# Editing a minibinder against a DUF4142 domain-containing protein

The target is a DUF4142 domain-containing protein from Hyphomicrobiales.

Target sequence: MTQSSTIRLAIVAVTALAFNSFPITGSAQDNALSPQEFADTAAASNTFEIEADGVAMEKAKDEAARTFAKDMISDHENAGLALAMAAKEDNIQVDVTLDEQHRKQLDALKAASETDFDQAYLSTQVLAHEEAVKLFDEYAQSNNSGALKSFAEKTLGTLRAHNVRIHGLTKK

Starting binder sequence: DDDDDDNDNIIEMILRLARKYGVRLTGKQILTLMKVVDEVKDADREGKEKALEEVMKEFRREDEEAEKAADNQ

The two are predicted to dock like this:
Amino acid sequence: MTQSSTIRLAIVAVTALAFNSFPITGSAQDNALSPQEFADTAAASNTFEIEADGVAMEKAKDEAARTFAKDMISDHENAGLALAMAAKEDNIQVDVTLDEQHRKQLDALKAASETDFDQAYLSTQVLAHEEAVKLFDEYAQSNNSGALKSFAEKTLGTLRAHNVRIHGLTKK
Amino acid sequence: DDDDDDNDNIIEMILRLARKYGVRLTGKQILTLMKVVDEVKDADREGKEKALEEVMKEFRREDEEAEKAADNQ
């Protein structure tokens, strides 16, 4: 006789405590990123994007992936300039250095085999754009002000369009 | 407003020059361009464009040198 009832009871109890212990309201917005944190995070993400798309222009075989990479380079060059100008207007010095996580992701793309590259690139882009949409949406909705907030508001639509495109490319 | 229009004009100028010289703008190159924009903030449009064009030519020379080094490996 299996003890699946005992396992289910324990799982439900842990899940119920987790949901009941953590309010689903409001807390994330109280912890909105500072302008400096937004600028640095957005710059790191944008730098990673341009570099990853550059690798795809050299290694991707799928034409749709190559076309996406080309369009992302153009759009993210625009966004990077706009970010840098917004940060300057807000008296924020932006750090464009790739963080360790992005560096590891870029190295993995560079090392991916010919057979694996296209899927690795597209999967990476799905995650990166989901994170970018979330970051920009949360900052645009925050109580912050200044040119960086305006930049987030203006750029969000473009990132959402990118996100729709990349999800479409990963469907079979 | 007026600040957005000025920034859009500078961005358009930079991107047009990048296409003209076949340069892909990285984060470091973007920061270099922002320093130049600040240095020439009081110049007229023609002076700003000339300064940015000289930077873009330097970026292109750097890319060509990197391409030569890669080809020799």
């Amino acid at each position: 006789m299996t003890q699946s009832s005992t396992i289910r009871l324990a799982i439900v109890a842990v899940t119920a405590l987790a949901f009941n212990s953590f309010p689903i309201t409001g807390s994330a917005q109280d912890n909105a990123l500072s302008p400096q944190e937004f600028a640095d995070t957005a710059a790191a993400s944008n730098t990673f994007e341009i570099e990853a798309d550059g690798v795809a222009m050299e290694k991707a075989k799928d034409e749709a992936a190559r076309t996406f990479a080309k369009d992302m380079i153009s759009d993210h060059e625009n966004a990077g300039l706009a970010l840098a100008m917004a940060a300057k207007e807000d008296n924020i010095q932006v750090d464009v250095t790739l963080d360790e996580q992005h560096r590891k992701q870029l190295d993995a793309l560079k090392a991916a085999s010919e057979t694996d590259f296209d899927q690795a690139y597209l999967s990476t882009q799905v995650l990166a754009h989901e994170e970018a949409v979330k970051l920009f949406d949360e900052y645009a909705q925050s109580n912050n002000s200044g040119a960086l907030k305006s930049f987030a508001e203006k750029t969000l639509g473009t990132l959402r369009a990118h996100n729709v495109r990349i999800h479409g490319l990963t469907k079979k | 407003d007026d600040d957005d229009d000025d920034n859009d004009n500078i961005i358009e100028m930079i991107l047009r020059l990048a296409r003209k010289y076949g340069v892909r703008l990285t984060g470091k190159q973007i920061l270099t361009l922002m320093k130049v924009v600040d240095e020439v903030k009081d110049a007229d449009r023609e002076g700003k464009e000339k300064a940015l064009e000289e930077v873009m030519k330097e970026f292109r020379r750097e890319d060509e040198e990197a391409e030569k080094a890669a080809d020799n490996q």

All structures and effects on binding described here are computed predictions, not laboratory measurements.

## Leu31Ile and Met34Phe

The first candidate carries Leu31Ile and Met34Phe in binder helix 2 and is far inferior to the starting sequence by the score. Originally, binder Leu31 rests on target Val96, and binder Met34 lies against target Ala84 and Met85. The edited binder cannot be placed reliably. A rigid ring may fit poorly where flexible methionine sat, but the altered branching at position 31 could also be responsible.

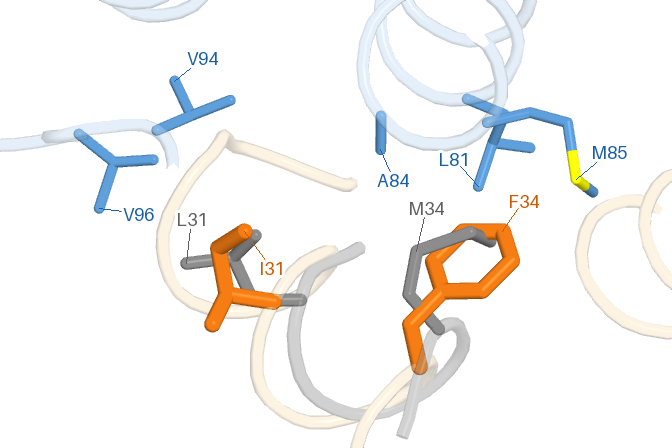
Binder edits Leu31Ile and Met34Phe are shown near target Ala84, Met85 and Val96, with old side chains gray, new ones orange and target residues blue. In every panel, a dashed line is a polar contact in that particular model; the description keeps to bonds found in a majority of the models.

## Val23Leu, Leu31Val and Asp38Glu

With Val23Leu in the loop and Leu31Val and Asp38Glu in helix 2, the binder is far less likely to bind, by the model. In the parent sequence, still the starting design, these positions respectively graze target Glu77, touch target Val96 and form a salt bridge with target Lys88. No dependable complex emerges. Each edit preserves chemical character, which suggests that side-chain size matters at one or more of these sites.

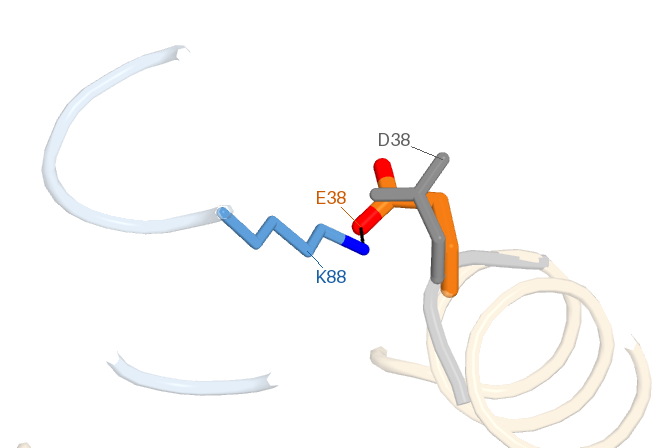
Binder edit Asp38Glu is shown with target Lys88.

## Leu25Pro and Lys28Glu

Combining Leu25Pro in the loop with Lys28Glu in helix 2 gives a candidate that is far inferior by the score. Binder Leu25 lies against target Glu77 and hydrogen-bonds to it through the backbone, while binder Lys28 only brushes target Val96. The candidate's placement is uncertain. Proline lacks a backbone NH and restricts loop shape, so it could disrupt that bond, although the charge reversal may also contribute.

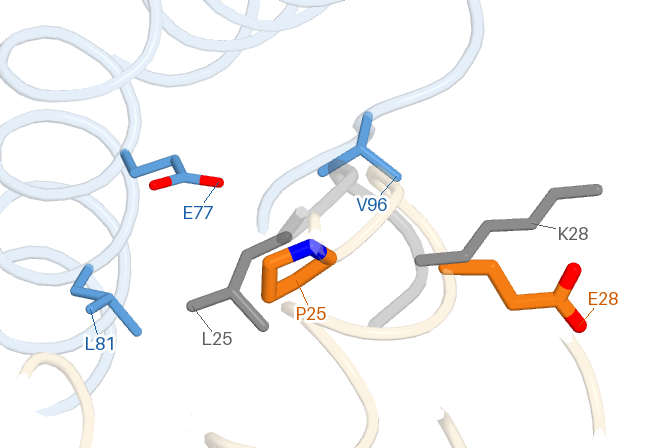
Binder edits Leu25Pro and Lys28Glu are overlaid on the parent pose near target Glu77, Leu81 and Val96.

## Arg24Ile

The loop edit Arg24Ile is superior to the parent sequence by the score. Both side chains contact target Ile73, and binder Ile11 gains a contact with target Asn78. A compact hydrocarbon plausibly suits the nonpolar target isoleucine better than a long, charged arginine does. The edit is carried forward.

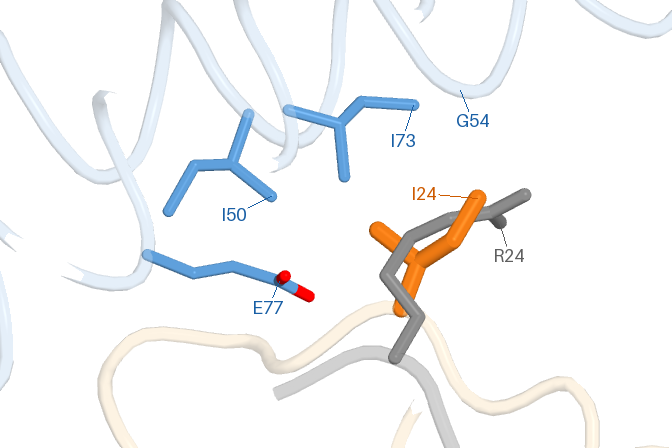
Binder edit Arg24Ile is shown among target Ile50, Gly54, Ile73 and Glu77.

## Arg19Asp, Val23Ala and Ile30Leu

Arg19Asp in helix 1, Val23Ala in the loop and Ile30Leu in helix 2 together make binding far less likely, by the model. In the parent sequence, Arg19 has no persistent target contact, Val23 skims target Glu77, and Ile30 sits against target Gly80 and Leu81. The candidate has no trustworthy bound arrangement. Glycine allows close approach, so packing there may be sensitive to shape, but the three effects cannot be separated.

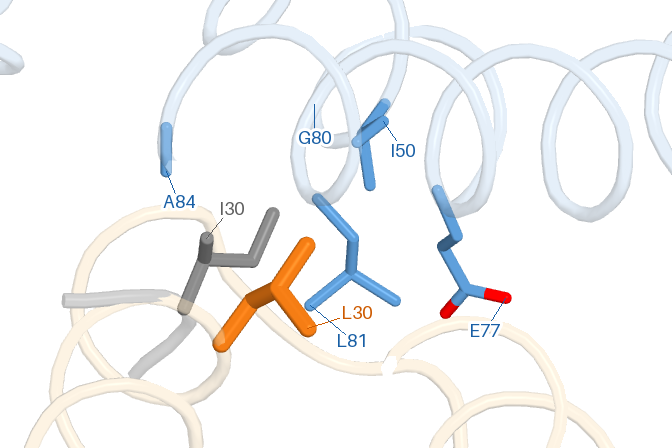
Binder edit Ile30Leu is overlaid on the parent pose near target Gly80, Leu81 and Ala84.

## Ile10Val

By the score, Ile10Val in helix 1 is inferior to the parent sequence. Valine is one carbon smaller but still reaches target Met85, as isoleucine does. The contacts alone do not explain the decline.

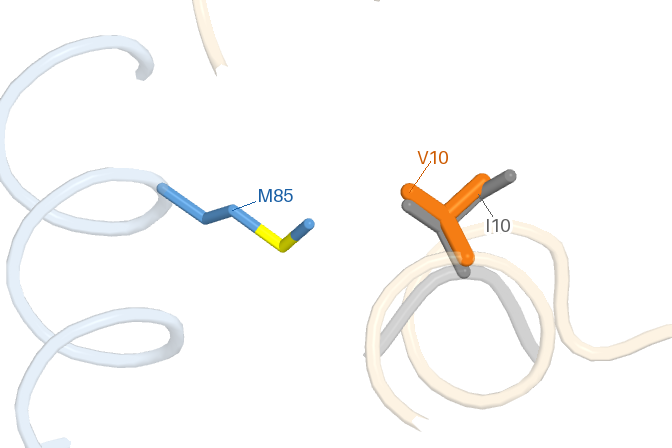
Binder edit Ile10Val is shown beside target Met85.

## Leu25Lys

The candidate with Leu25Lys in the loop is far less likely to bind, by the model. Leucine's packing and backbone hydrogen bond with target Glu77 give way to an unresolved binding mode. Lysine could in principle pair with glutamate, so the result suggests that leucine's shape or nonpolar character matters more here than an opposite charge.

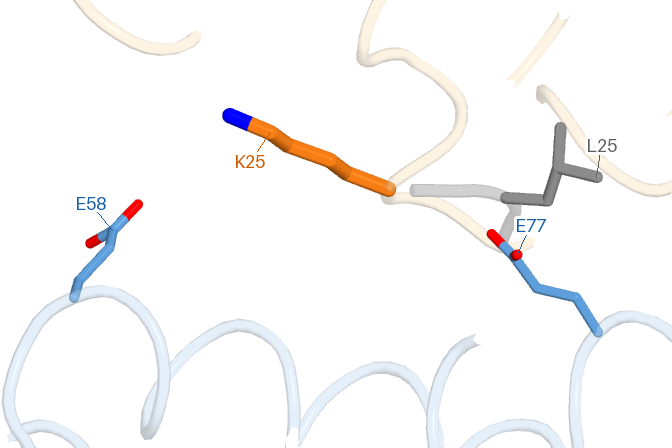
Binder edit Leu25Lys is overlaid on the parent pose near target Glu58 and Glu77.

## Ile11Val and Leu15Ile

The helix 1 pair Ile11Val and Leu15Ile is inferior by the score. Binder position 11 keeps target Asn78, Leu81 and Met85 but loses Ala82. Binder position 15 keeps target Glu77 and Leu81 but loses Asn78. The shorter reach of both side chains probably thins the packing along the target helix, though neither edit is tested alone.

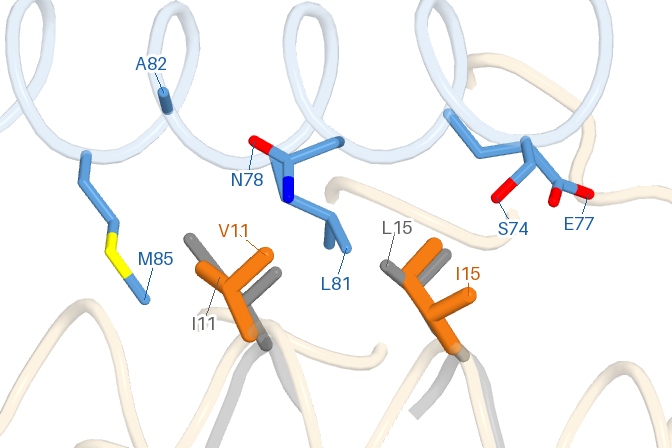
Binder edits Ile11Val and Leu15Ile are shown with target Glu77, Asn78, Leu81, Ala82 and Met85.

## Leu25Glu

Leu25Glu leaves the candidate far inferior by the score. Where the loop leucine engages target Glu77 through packing and a backbone hydrogen bond, the glutamate version yields no reliable complex. Charge repulsion may contribute, but lysine also fares badly, making the loss of leucine the simpler explanation.

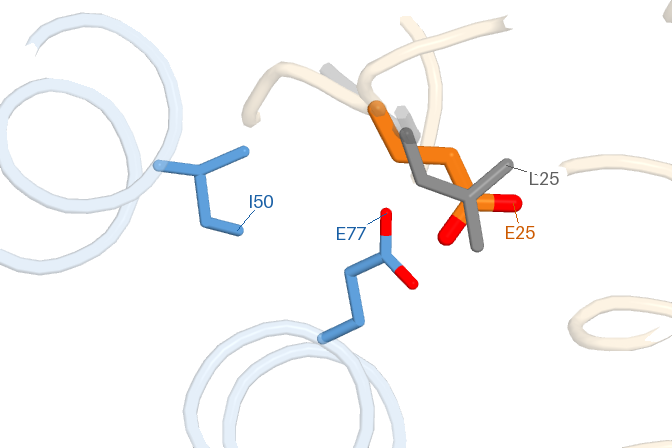
Binder edit Leu25Glu is shown with target Ile50 and Glu77.

## Asp3Asn and Lys35Glu

With Asp3Asn in helix 1 and Lys35Glu in helix 2, the candidate is more likely to bind, by the model. Neither position holds a lasting target contact before or after. The only new feature puts binder Asp4 near the like-charged target Glu89, which would ordinarily be unfavorable, so the contacts do not account for the gain. Both edits enter the parent sequence.

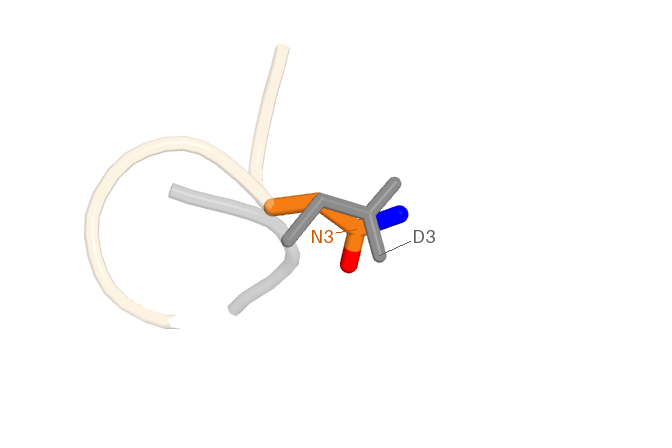
Binder edit Asp3Asn is shown, with no target residue near enough to draw.

## Ile10Thr

Ile10Thr in helix 1 is about level with the parent sequence by the score. Threonine keeps the contact with target Met85, and binder Asp4 no longer lies near target Glu89. Relief of that repulsion might offset a cost of the smaller side chain, which would fit the decline with valine in an earlier parent sequence. The edit is not retained.

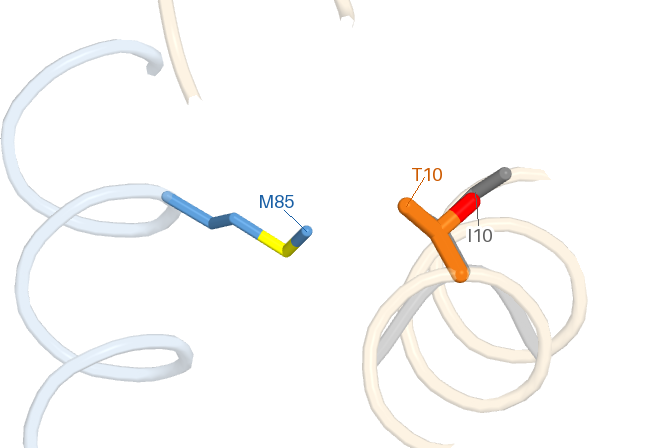
Binder edit Ile10Thr is shown beside target Met85.

## Ile14Ala and Lys28Leu

The candidate bearing Ile14Ala in helix 1 and Lys28Leu in helix 2 is far inferior by the score. Binder position 14 loses target Leu81, binder Ile10 loses target Met85, and binder Asp4 is no longer near target Glu89. Meanwhile, binder Leu28 settles on target Val96, which lysine only grazed, and binder Leu33 and Met34 gain target Leu81 and Lys88, respectively. The added helix 2 contacts apparently cannot replace the hydrophobic packing lost from helix 1.

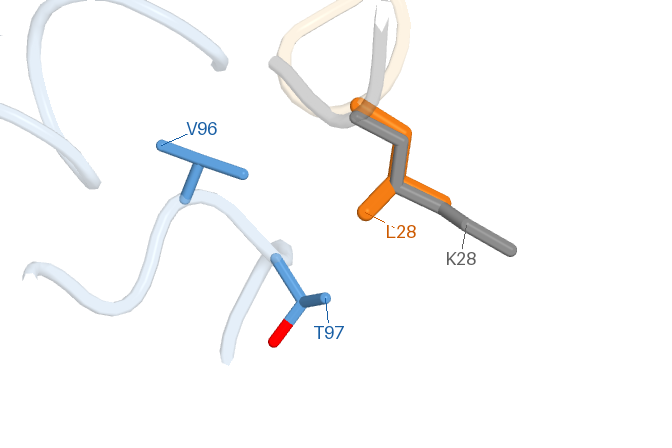
Binder edit Lys28Leu is shown with target Val96 and Thr97.

## Ile11Trp and Asp38Trp

Ile11Trp in helix 1 and Asp38Trp in helix 2 make the candidate far less likely to bind, by the model. Beforehand, binder Ile11 fits against target Leu81, Ala82 and Met85, and binder Asp38 pairs with target Lys88. Afterward, no convincing placement is found. Tryptophan may be too bulky for the first site, and it cannot form a salt bridge at the second.

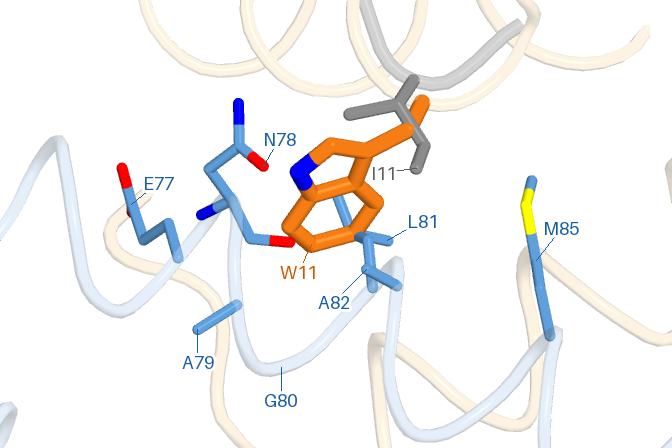
Binder edit Ile11Trp is overlaid on the parent pose near target Asn78, Leu81, Ala82 and Met85.

## Asp38Gln

On its own, Asp38Gln in helix 2 is far inferior by the score. Neutral glutamine still touches target Lys88 but loses aspartate's salt bridge. The like-charge approach of binder Asp4 to target Glu89 also disappears. The charge pair with the target lysine therefore seems to matter more than contact alone.

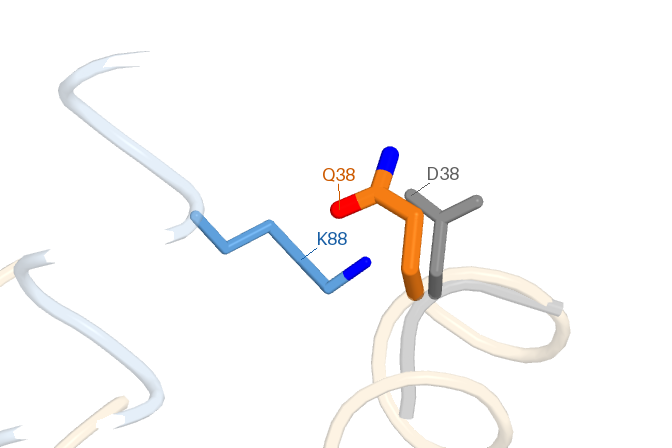
Binder edit Asp38Gln is shown with target Lys88.

## Asp8Glu, Asn9Lys and Thr26Val

Asp8Glu and Asn9Lys in helix 1, together with Thr26Val in the loop, are superior by the score. Binder position 8 gives up a salt bridge with target Lys154, and position 9 has no stable target partner in either form. Binder Val26 meets target Thr47 and Ile50, whereas threonine had no consistent contact. Exchanging a hydroxyl for a methyl group may suit this largely nonpolar patch, although that edit is not isolated. All three are carried forward.

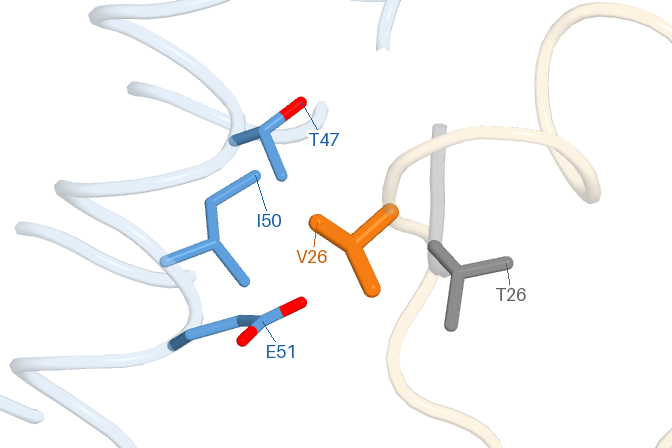
Binder edit Thr26Val is shown with target Thr47, Ile50 and Glu51.

## Leu25Gln

By the model, the loop edit Leu25Gln makes binding far less likely. Glutamine only brushes target Glu77, and the backbone hydrogen bond is gone. Binder Leu15, Ile24 and Val26 also lose target Glu77, Ile73 and Thr47, respectively. Since positive, negative and neutral polar replacements all fare badly, leucine probably holds the loop in a shape that lets its neighbors engage.

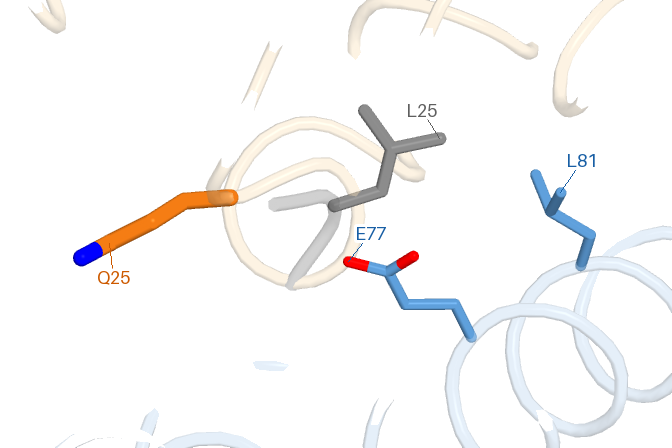
Binder edit Leu25Gln is shown with target Glu77 and Leu81.

## Asp3Asn, Asp8Glu, Asn9Lys, Arg24Ile, Thr26Val and Lys35Glu

The best design overall carries these six edits. It is far superior to the starting sequence by the score, and its interface is predicted with confidence.

Final binder sequence: DDNDDDNEKIIEMILRLARKYGVILVGKQILTLMEVVDEVKDADREGKEKALEEVMKEFRREDEEAEKAADNQ

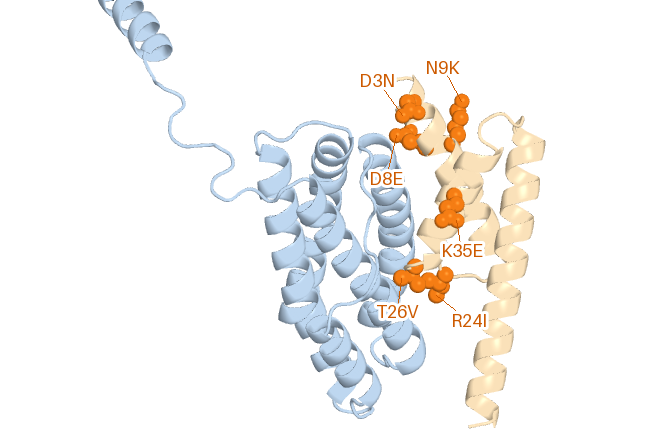
The whole final complex is shown with the target pale blue, the binder pale orange and side chains that differ from the start as orange spheres.

The predictions favor a hydrophobic binder face over the target helix around Leu81 and Met85. Binder Ile10, Ile11, Ile14, Leu15, Ile30 and Met34 supply it, flanked by Asn7 on target Met85 and Leu31 on target Val96. Binder position 10 also tolerates threonine.

In the binder loop, they favor Leu25, with its backbone hydrogen bond to target Glu77, between branched nonpolar residues: Ile24 against target Ile73 and, less certainly, Val26 against target Thr47 and Ile50. They also favor acidic Asp38 on the binder opposite target Lys88. The final model adds salt bridges from binder Asp4 to target Lys154 and from binder Arg19 to target Glu77, neither tested separately.

The predictions disfavor polar or charged replacements for binder Leu25, a neutral residue at position 38 and valine at position 10. On the weaker evidence of combined edits, they also argue against proline at position 25 and against shrinking, enlarging or rebranching the side chains of the hydrophobic face.